The target is a lipocalin-like domain-containing protein from Ohtaekwangia.

Target sequence: MRALPLLGFLLLFACAEKDLTDLQAAWKIDSVYNYYNGYGLMTYGSDPEIIYHFQPDGRLRMTLDKEFRYLFYELKQDTLTYTDNKSRIVEKFTVLSISDEQLALQKKKTPLFNEKRQDRYEIRYLSKVHED

Starting nanobody, numbered sequentially along its chain: QVQLQESGGGLVQPGGSLRLSCAASGSTLIVIMTGWYRQDPGKGRELVALILGNGNTDYAGSVKGRFTISRDNAKNTVYLEMSSLKPEDTAVYYCNAEYHLPTKITEDFWGQGTQVTVSS

A model of the two together, with the target as the first chain:
């Protein structure tokens, strides 16, 4: 009886397709949570804003003050990676949540002190930009 | 644009004390953290002291108990009080401040460095 493995594969593929479809929109950062060893700081976005547009062709358009730049992106399960035109990794996130209205991206940061355990990360909270 | 200016370096005998200052200008941005790094020529920078936005501090083991980092918000200045100085503390000391920028998630800025020399 192999119908369950095939059904499980179809469900996983459908979830991945929905996540990518939800991601492929224009987003702005609303707030950023920074964490270091029990200390947390929430900061909020202001003008000017960077608009992140994840395009269906795999390009990421970042717009600021009438200027824009392109990177490339890949969503692979819960990992979102940005690369430049030479395929060098620019950013790498764990996707904590993604829906048609909300996106939360976690970036773990490298330790600052060599021999100490450090729990250090940021979470970016984004919302969709709706054009009329 | 943020500019950081270190001062307070110099030549001191072993066991002596110095106070380094890192004054920030050109910004009212929210500071996430400020750190003092030190560097020997041809080597990478080593973080020795850190102060977070909430005032909490952390130190490298090699300086703990001898160095104290602090911040004066009114002067927008971070200090490193160094005591019981040793020849191995000889280095160029740099301050680095990490800020939250609305257009960029975080950005850090470096000062030009100040020389500390502990001569025997």
């Amino acid at each position: 009886m192999r119908a369950l493995p095939l059904l499980g594969f179809l469900l996983l593929f459908a979830c991945a397709e929905k996540d990518l479809t939800d991601l492929q929109a224009a987003w702005k950062i609303d707030s950023v949570y920074n964490y270091y060893n029990g200390y947390g700081l929430m900061t909020y976005g202001s003008d000017p804003e960077i608009i992140y547009h994840f395009q269906p062709d795999g390009r990421l358009r970042m717009t600021l003050d009438k200027e824009f730049r392109y990177l490339f992106y890949e969503l692979k399960q819960d990992t979102l990676t940005y690369t430049d035109n030479k395929s060098r990794i620019v950013e790498k996130f764990t996707v904590l949540s993604i829906s048609d209205e909300q996106l939360a991206l976690q970036k773990k940061k490298t330790p600052l002190f060599n021999e100490k355990r450090q729990d250090r990360y940021e979470i970016r909270y984004l919302s969709k930009v709706h054009e009329d | 644009q943020v500019q950081l200016q270190e001062s307070g370096g110099g030549l001191v005998q072993p066991g002596g004390s110095l106070r380094l200052s890192c004054a920030a200008s050109g910004s009212t941005l929210i500071v996430i953290m400020t750190g003092w790094y030190r560097q020997d020529p041809g080597k990478g920078r080593e973080l020795v002291a850190l102060i977070l936005g909430n005032g909490n501090t952390d130190y490298a083991g090699s300086v703990k108990g001898r160095f104290t980092i602090s911040r004066d918000n009114a002067k927008n200045t971070v200090y490193l009080e160094m005591s019981s100085l040793k020849p191995e503390d000889t280095a160029v000391y740099y301050c680095n401040a990490e800020y939250h920028l609305p257009t960029k998630i975080t950005e850090d800025f470096w000062g030009q460095g100040t020389q500390v020399t502990v001569s025997s």

All the structures and binding outcomes here are computed predictions, and none comes from a measurement.

## Round 1: Positions 102 and 104

What happens when the binder's CDR3 loop takes P102→R and K104→L together? The variant is predicted to bind better, and both swaps enter the baseline, the best design so far.

P102 rests against target G45 and S46, whereas R102 hydrogen-bonds to the backbone of target D47. K104 has no lasting partner, but L104 settles among target I29, S31, V32, T43, Y44 and G45, an uncharged patch that plausibly suits leucine better than lysine. Nearby, binder H100 gains a hydrogen bond to target N34. Either swap, or both, could account for the gain.

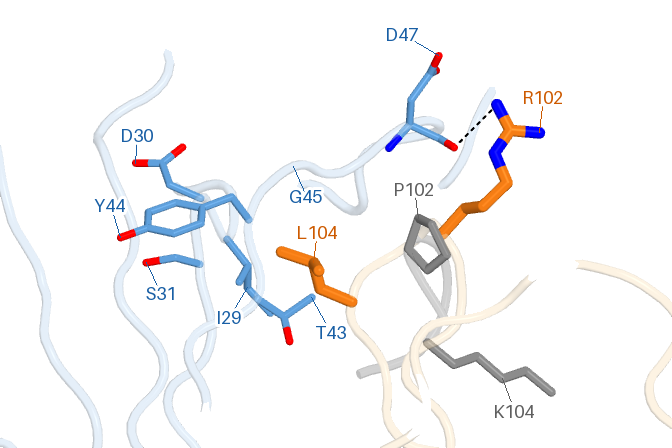
K104→L and P102→R near target I29, T43, Y44 and D47, with the old binder overlaid on the new pose, old side chains gray, new ones orange and target residues blue. Throughout, dashed lines are the polar contacts of just the one model drawn; a bond that most other predictions lack is treated as absent in the text.

## Round 2: Position 103

How does the binder respond to T103→V, between those two CDR3 positions? It underperforms badly in silico, so the baseline keeps threonine.

T103 lies against target P48 and I50, while the valine variant cannot be placed reliably on the target. Valine has nearly the same shape, with a methyl replacing the hydroxyl. The hydroxyl may therefore matter, perhaps to the loop's conformation or its exposure to water.

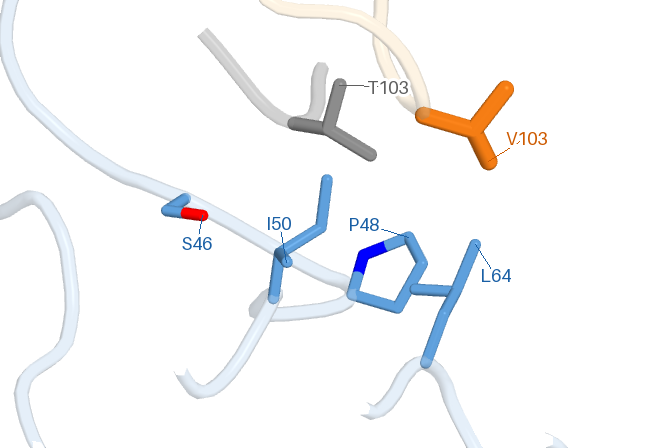
T103→V, overlaid on the earlier pose, beside target S46, P48, I50 and L64.

## Round 3: Positions 50 and 58

What do L50→R and D58→N do in the binder's CDR2? Predicted binding is far worse, and neither swap is kept.

In the baseline, binder L50 meets target Y36, L112 and F113. Binder D58 touches the same two aromatic residues, hydrogen-bonds to Y36 and forms a salt bridge with target K116. The variant has no dependable pose. Putting a charge in a hydrophobic cluster and neutralizing a salt-bridge partner are both plausible costs, but this round cannot separate them.

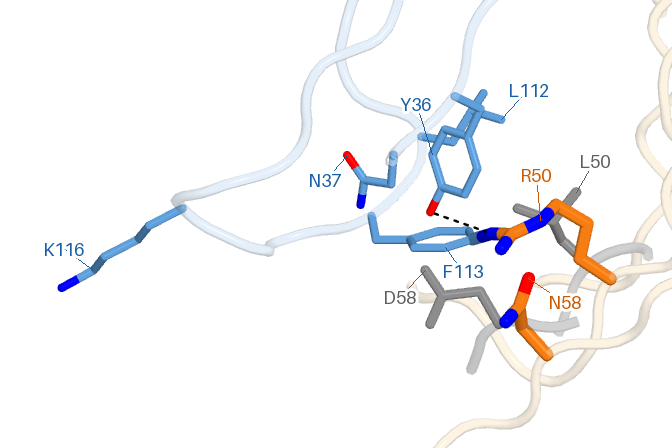
L50→R and D58→N with target Y36, L112, F113 and K116.

## Round 4: Positions 102 and 106

How does CDR3 fare with R102→A and T106→Y? The modelled interface deteriorates, and the baseline stands.

Alanine gives up arginine's hydrogen bond to the target D47 backbone and only brushes that region. T106 grazes target E122, while Y106 finds no consistent partner. Binder L104 also loses touch with target S31, V32 and T43, which suggests that swaps in this loop can unseat a neighbour.

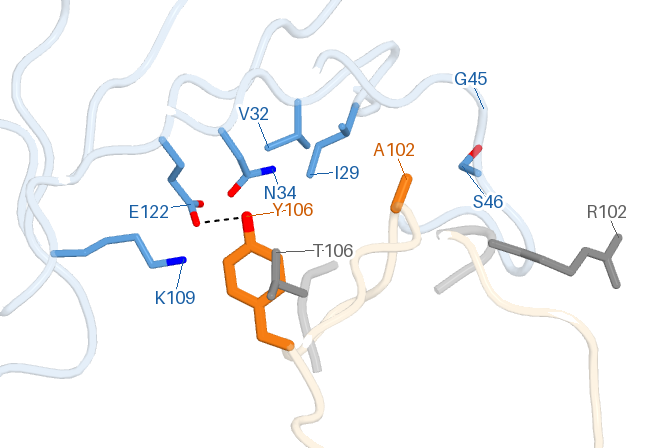
R102→A and T106→Y near target G45, S46, K109 and E122, with the old binder overlaid on the new pose.

## Round 5: Positions 53 and 104

What follows from G53→I in CDR2 together with L104→F in CDR3? The pair underperforms in silico and is dropped.

Binder G53 has no regular contact with the target, whereas L104 fills the patch around target V32 and T43. The variant's placement is too uncertain to give new contacts. Phenylalanine may be too bulky, or isoleucine may strain a backbone that needs glycine's flexibility.

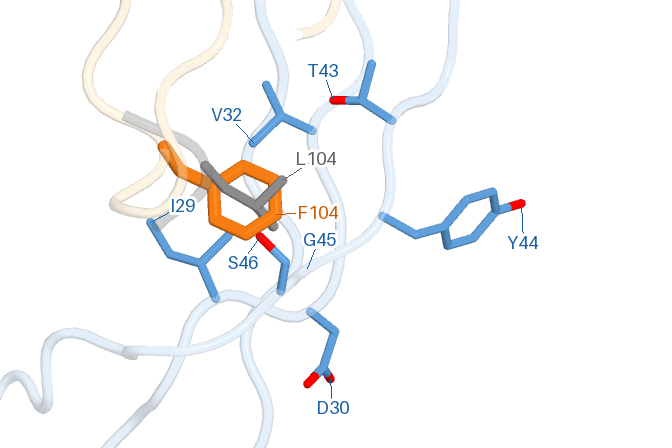
L104→F with target I29, V32, T43 and Y44.

## Round 6: Positions 102 and 104

What if the binder takes R102→Y and L104→E? It is predicted to bind worse, so R102 and L104 stay.

The swaps remove the side chain that bonds to the target D47 backbone and the leucine beside target I29 and V32. No trustworthy pose shows what replaces those contacts. Burying glutamate in the leucine's place would probably be costly, though the tyrosine may contribute too.

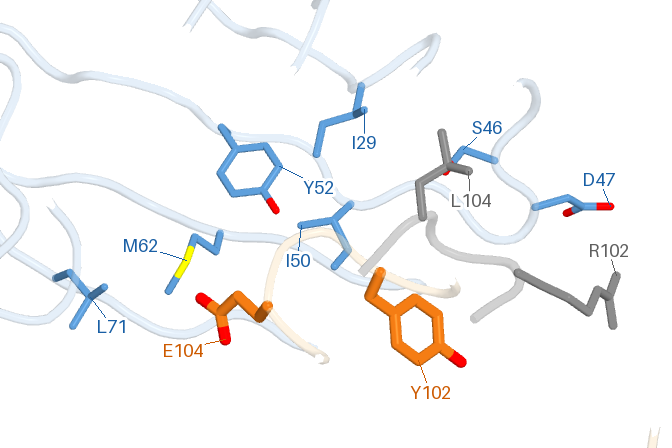
L104→E and R102→Y, overlaid on the earlier pose, with target I29, S46, D47 and I50.

## Round 7: Position 59

What is the effect of Y59→F in CDR2? Predicted binding is about the same, and the baseline retains tyrosine.

Both residues hydrogen-bond to target K116 through their own backbone. That bond does not use the tyrosine hydroxyl, which probably explains why removing it matters so little.

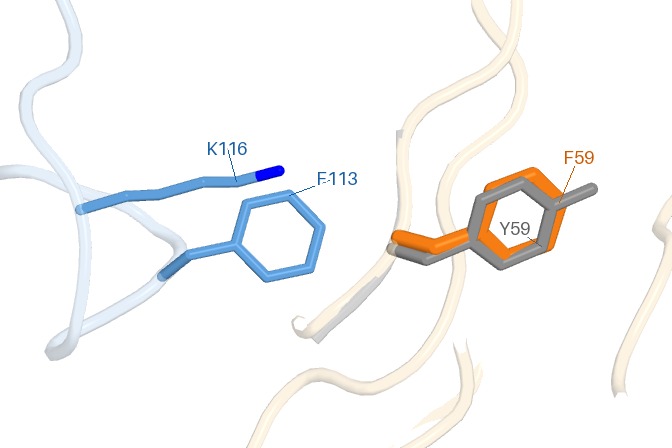
Y59→F beside target F113 and K116.

## Round 8: Position 103

How does T103→S play out in CDR3? It performs on a par with the baseline in silico and is not adopted.

Threonine's contact with target P48 and I50 gives way to a light touch on those residues and S46. Serine keeps the hydroxyl and sheds the methyl. Set beside the valine of round 2, this suggests that a small polar side chain matters more here than close packing.

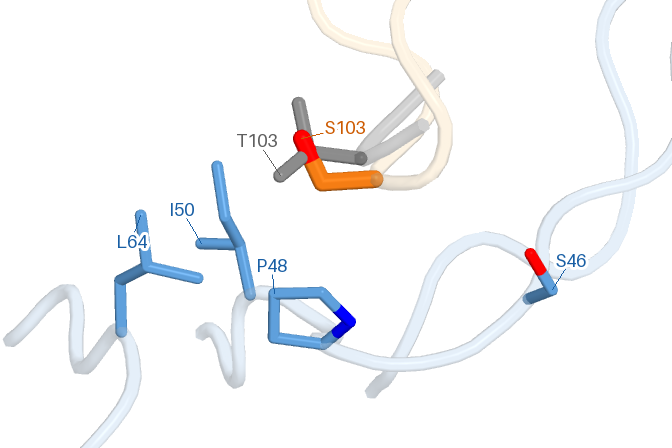
T103→S beside target S46, P48, I50 and L64.

## Round 9: Positions 32 and 104

What comes of pairing I32→T in CDR1 with L104→K in CDR3? The design is predicted to bind worse, and both swaps are discarded.

Binder residue 32 trades target N34 for L41, and lysine holds none of leucine's contacts. The binder shifts, and its D58 and Y59 lose their bonds to target K116. Lysine also lacks a partner in the starting design, so charge seems ill suited to position 104, although I32→T may share the cost.

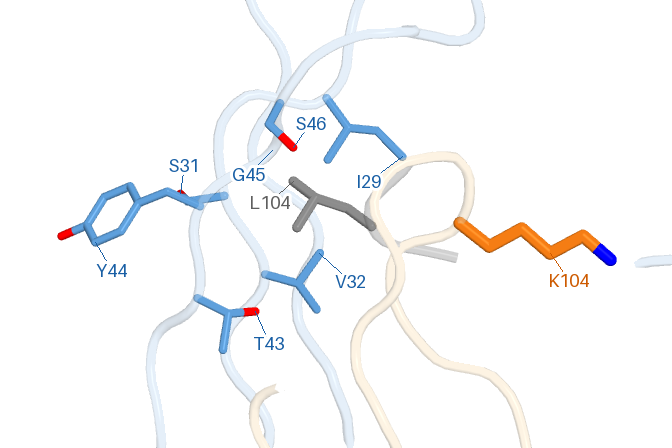
L104→K with target I29, S31, V32, T43 and Y44.

## Round 10: Position 104

What does L104→V do on its own? The modelled interface deteriorates, leaving leucine in the baseline.

Valine makes no sustained contact with the patch around target I29, V32 and T43, and binder T103 loses target I50. Hydrophobic character alone appears insufficient. Valine is a carbon shorter and branches closer to the backbone, so it probably lacks leucine's reach.

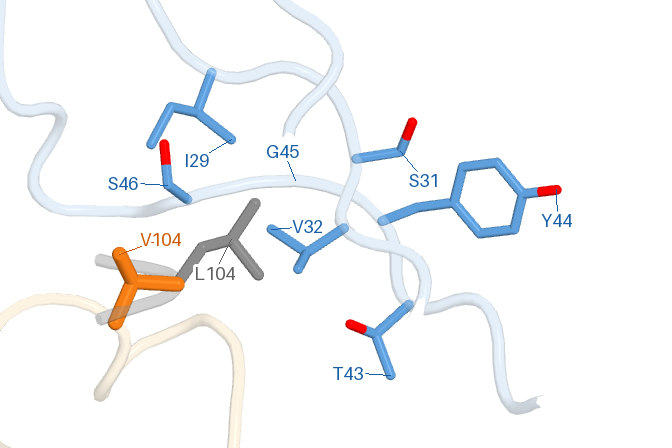
L104→V with target I29, S31, V32, T43 and Y44.

## Round 11: Position 105

And what of I105→L, one step along CDR3? This variant outperforms the baseline in silico and takes its place.

Both side chains lean on target I50, so the contacts do not explain the gain. The two are isomers that branch at different carbons, and leucine may simply fit the surface or the loop more comfortably.

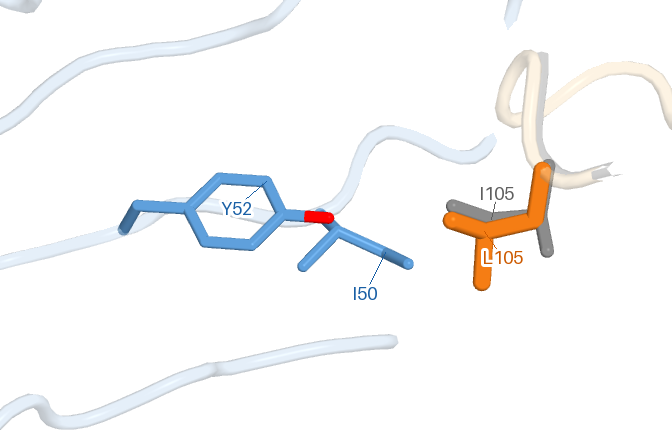
I105→L beside target I50 and Y52.

## Round 12: Positions 98 and 104

How do E98→D and L104→F act together in CDR3? The modelled interface deteriorates sharply, and neither is carried forward.

Binder E98 forms salt bridges with target K109 and R120, while the shorter aspartate only just reaches K109. In a shifted pose, F104 leaves the leucine's patch for target M62, L64 and R69, and binder R102 loses its bond to target D47. Too little reach at 98 and too much bulk at 104 are both possible causes.

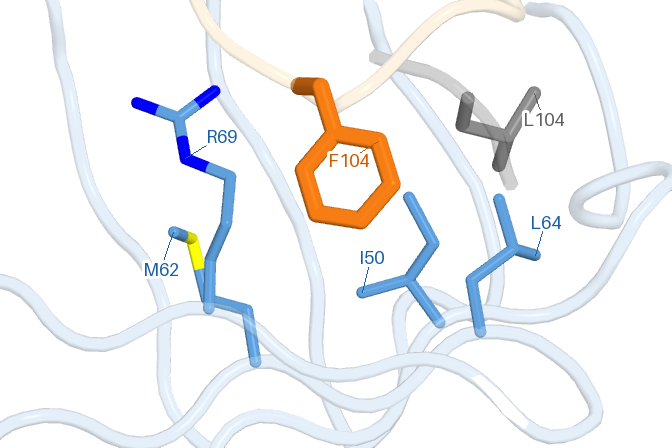
L104→F near target M62, L64 and R69, with the old binder overlaid on the new pose.

## Round 13: Position 58

What happens with D58→I in CDR2? The binder is predicted to bind far worse, so aspartate remains.

Isoleucine can supply neither the hydrogen bond to target Y36 nor the salt bridge to target K116, and no reliable pose emerges. As a lone swap, it shows that D58 matters to this baseline, most likely through those polar bonds.

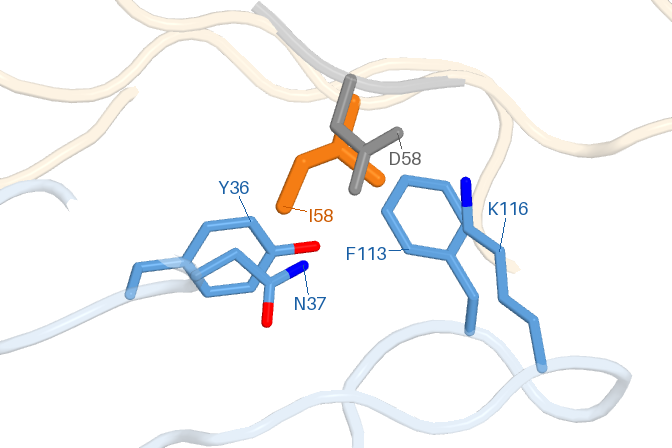
D58→I, overlaid on the earlier pose, with target Y36, F113 and K116.

## Round 14: Positions 103 and 105

Where do T103→Y and L105→F take the design? It underperforms by a wide margin in silico, and the baseline is unchanged.

Binder residue 103 moves from target P48 and I50 to R69, while residue 105 leaves target I50 and merely skims R124. The pose shifts, costing CDR2 its contacts with target L112 and K116. The two rings together may crowd the surface around target I50, but their separate effects are unknown.

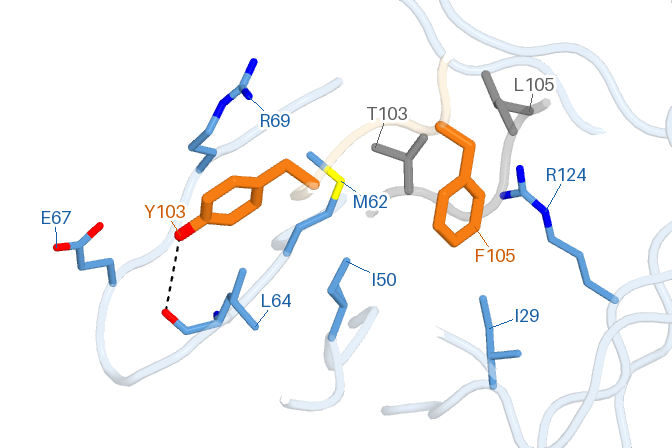
T103→Y and L105→F near target I50, R69 and R124, with the old binder overlaid on the new pose.

## Round 15: Position 56

How does CDR2 take N56→L? The modelled interface holds about level, and asparagine stays in the baseline.

N56 touches target Y39 and hydrogen-bonds to it. Leucine gives up that bond but lies against both target Y36 and Y39, so added nonpolar contact may roughly offset the loss.

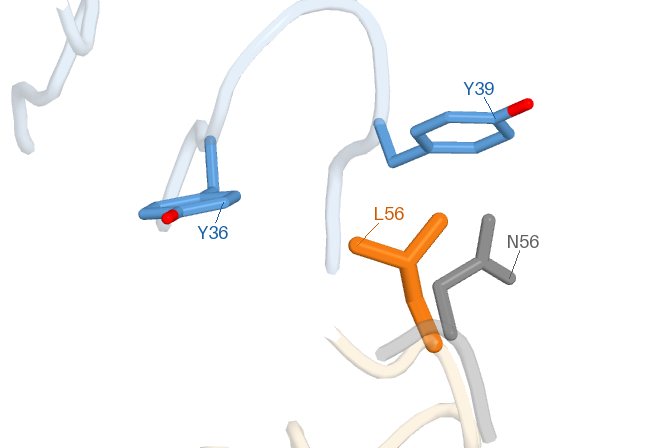
N56→L beside target Y36 and Y39.

## Round 16: Position 104

What results from L104→Y alone? Predicted binding is much worse, and the swap is set aside.

Leucine touches target I29 through V32 and T43 through G45, whereas tyrosine reaches only target I50. The large ring probably cannot fit the leucine's site, a reading consistent with both phenylalanine variants.

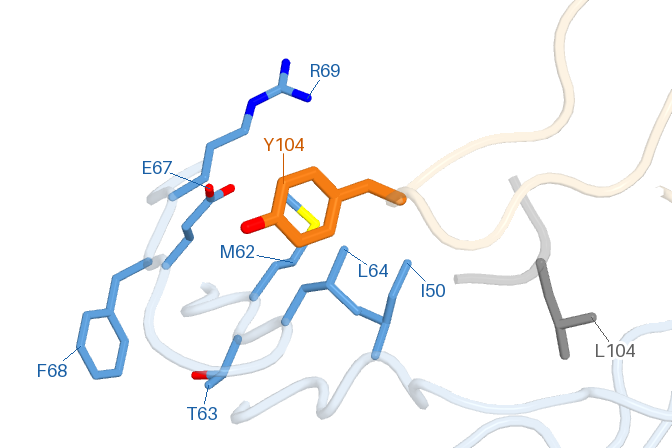
L104→Y near target I50, M62, L64 and R69, with the old binder overlaid on the new pose.

## Round 17: Position 100

What does H100→V do in CDR3? The variant is predicted to bind far better and becomes the baseline.

Histidine touches target V32 and T43 and hydrogen-bonds to N34, while valine keeps only T43. The pose shifts: binder I32 and M33 gain target Y36, and binder Y37 gains target L112. In exchange, binder M33 and L47 lose target L112, and L47 also loses target F113. The local contacts do not explain the gain, but the smaller side chain may let the whole binder settle more favorably.

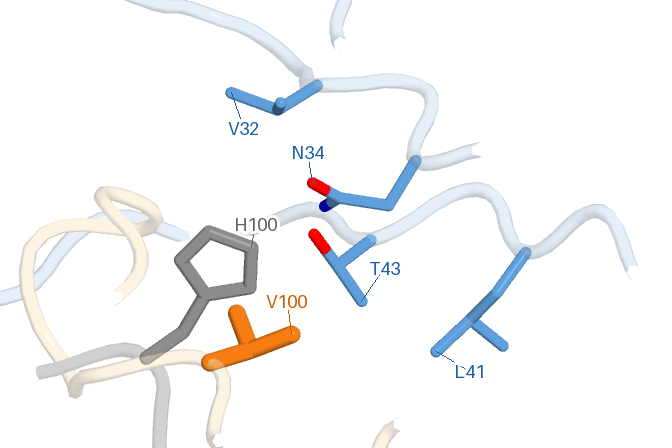
H100→V with target V32, N34, L41 and T43.

## What the predictions favor

The best design overall carries H100→V, P102→R, K104→L and I105→L. Its interface is modelled with confidence, and it is predicted to bind far better than the start.

Final sequence: QVQLQESGGGLVQPGGSLRLSCAASGSTLIVIMTGWYRQDPGKGRELVALILGNGNTDYAGSVKGRFTISRDNAKNTVYLEMSSLKPEDTAVYYCNAEYVLRTLLTEDFWGQGTQVTVSS

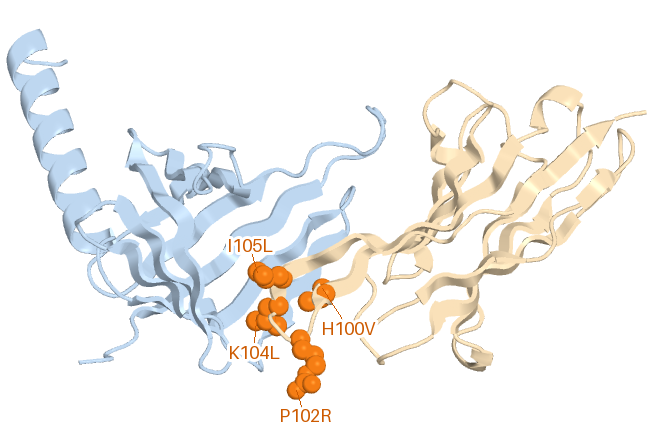
The whole final complex, with the target pale blue, the binder pale orange and side chains that differ from the start as orange spheres.

CDR3 carries much of the modelled interface. The predictions favor leucine at binder position 104, against the patch around target I29, V32, T43 and Y44. Valine and tyrosine each underperform there, as does every paired swap bringing in phenylalanine or a charge. They also favor valine over histidine at 100, a small hydroxyl-bearing residue at 103, and leucine at 105 beside target I50. Charged binder residues belong opposite complementary partners, with R102 facing target D47 and E98 reaching target K109 and R120, though neither is tested alone.

Outside CDR3, the binder's hydrophobic I32, M33, L50 and L52 gather around target Y36, while its framework Y37 and W110 cover target L112 and F113. Aspartate is the safer choice at binder position 58, although that evidence precedes the last shift in pose, after which it is no longer among the contacts. Binder positions 56 and 59 tolerate the swaps tried.

The predictions argue against putting charge into the hydrophobic patches, removing the hydroxyl at binder position 103, and crowding binder positions 103 to 105 with aromatic rings.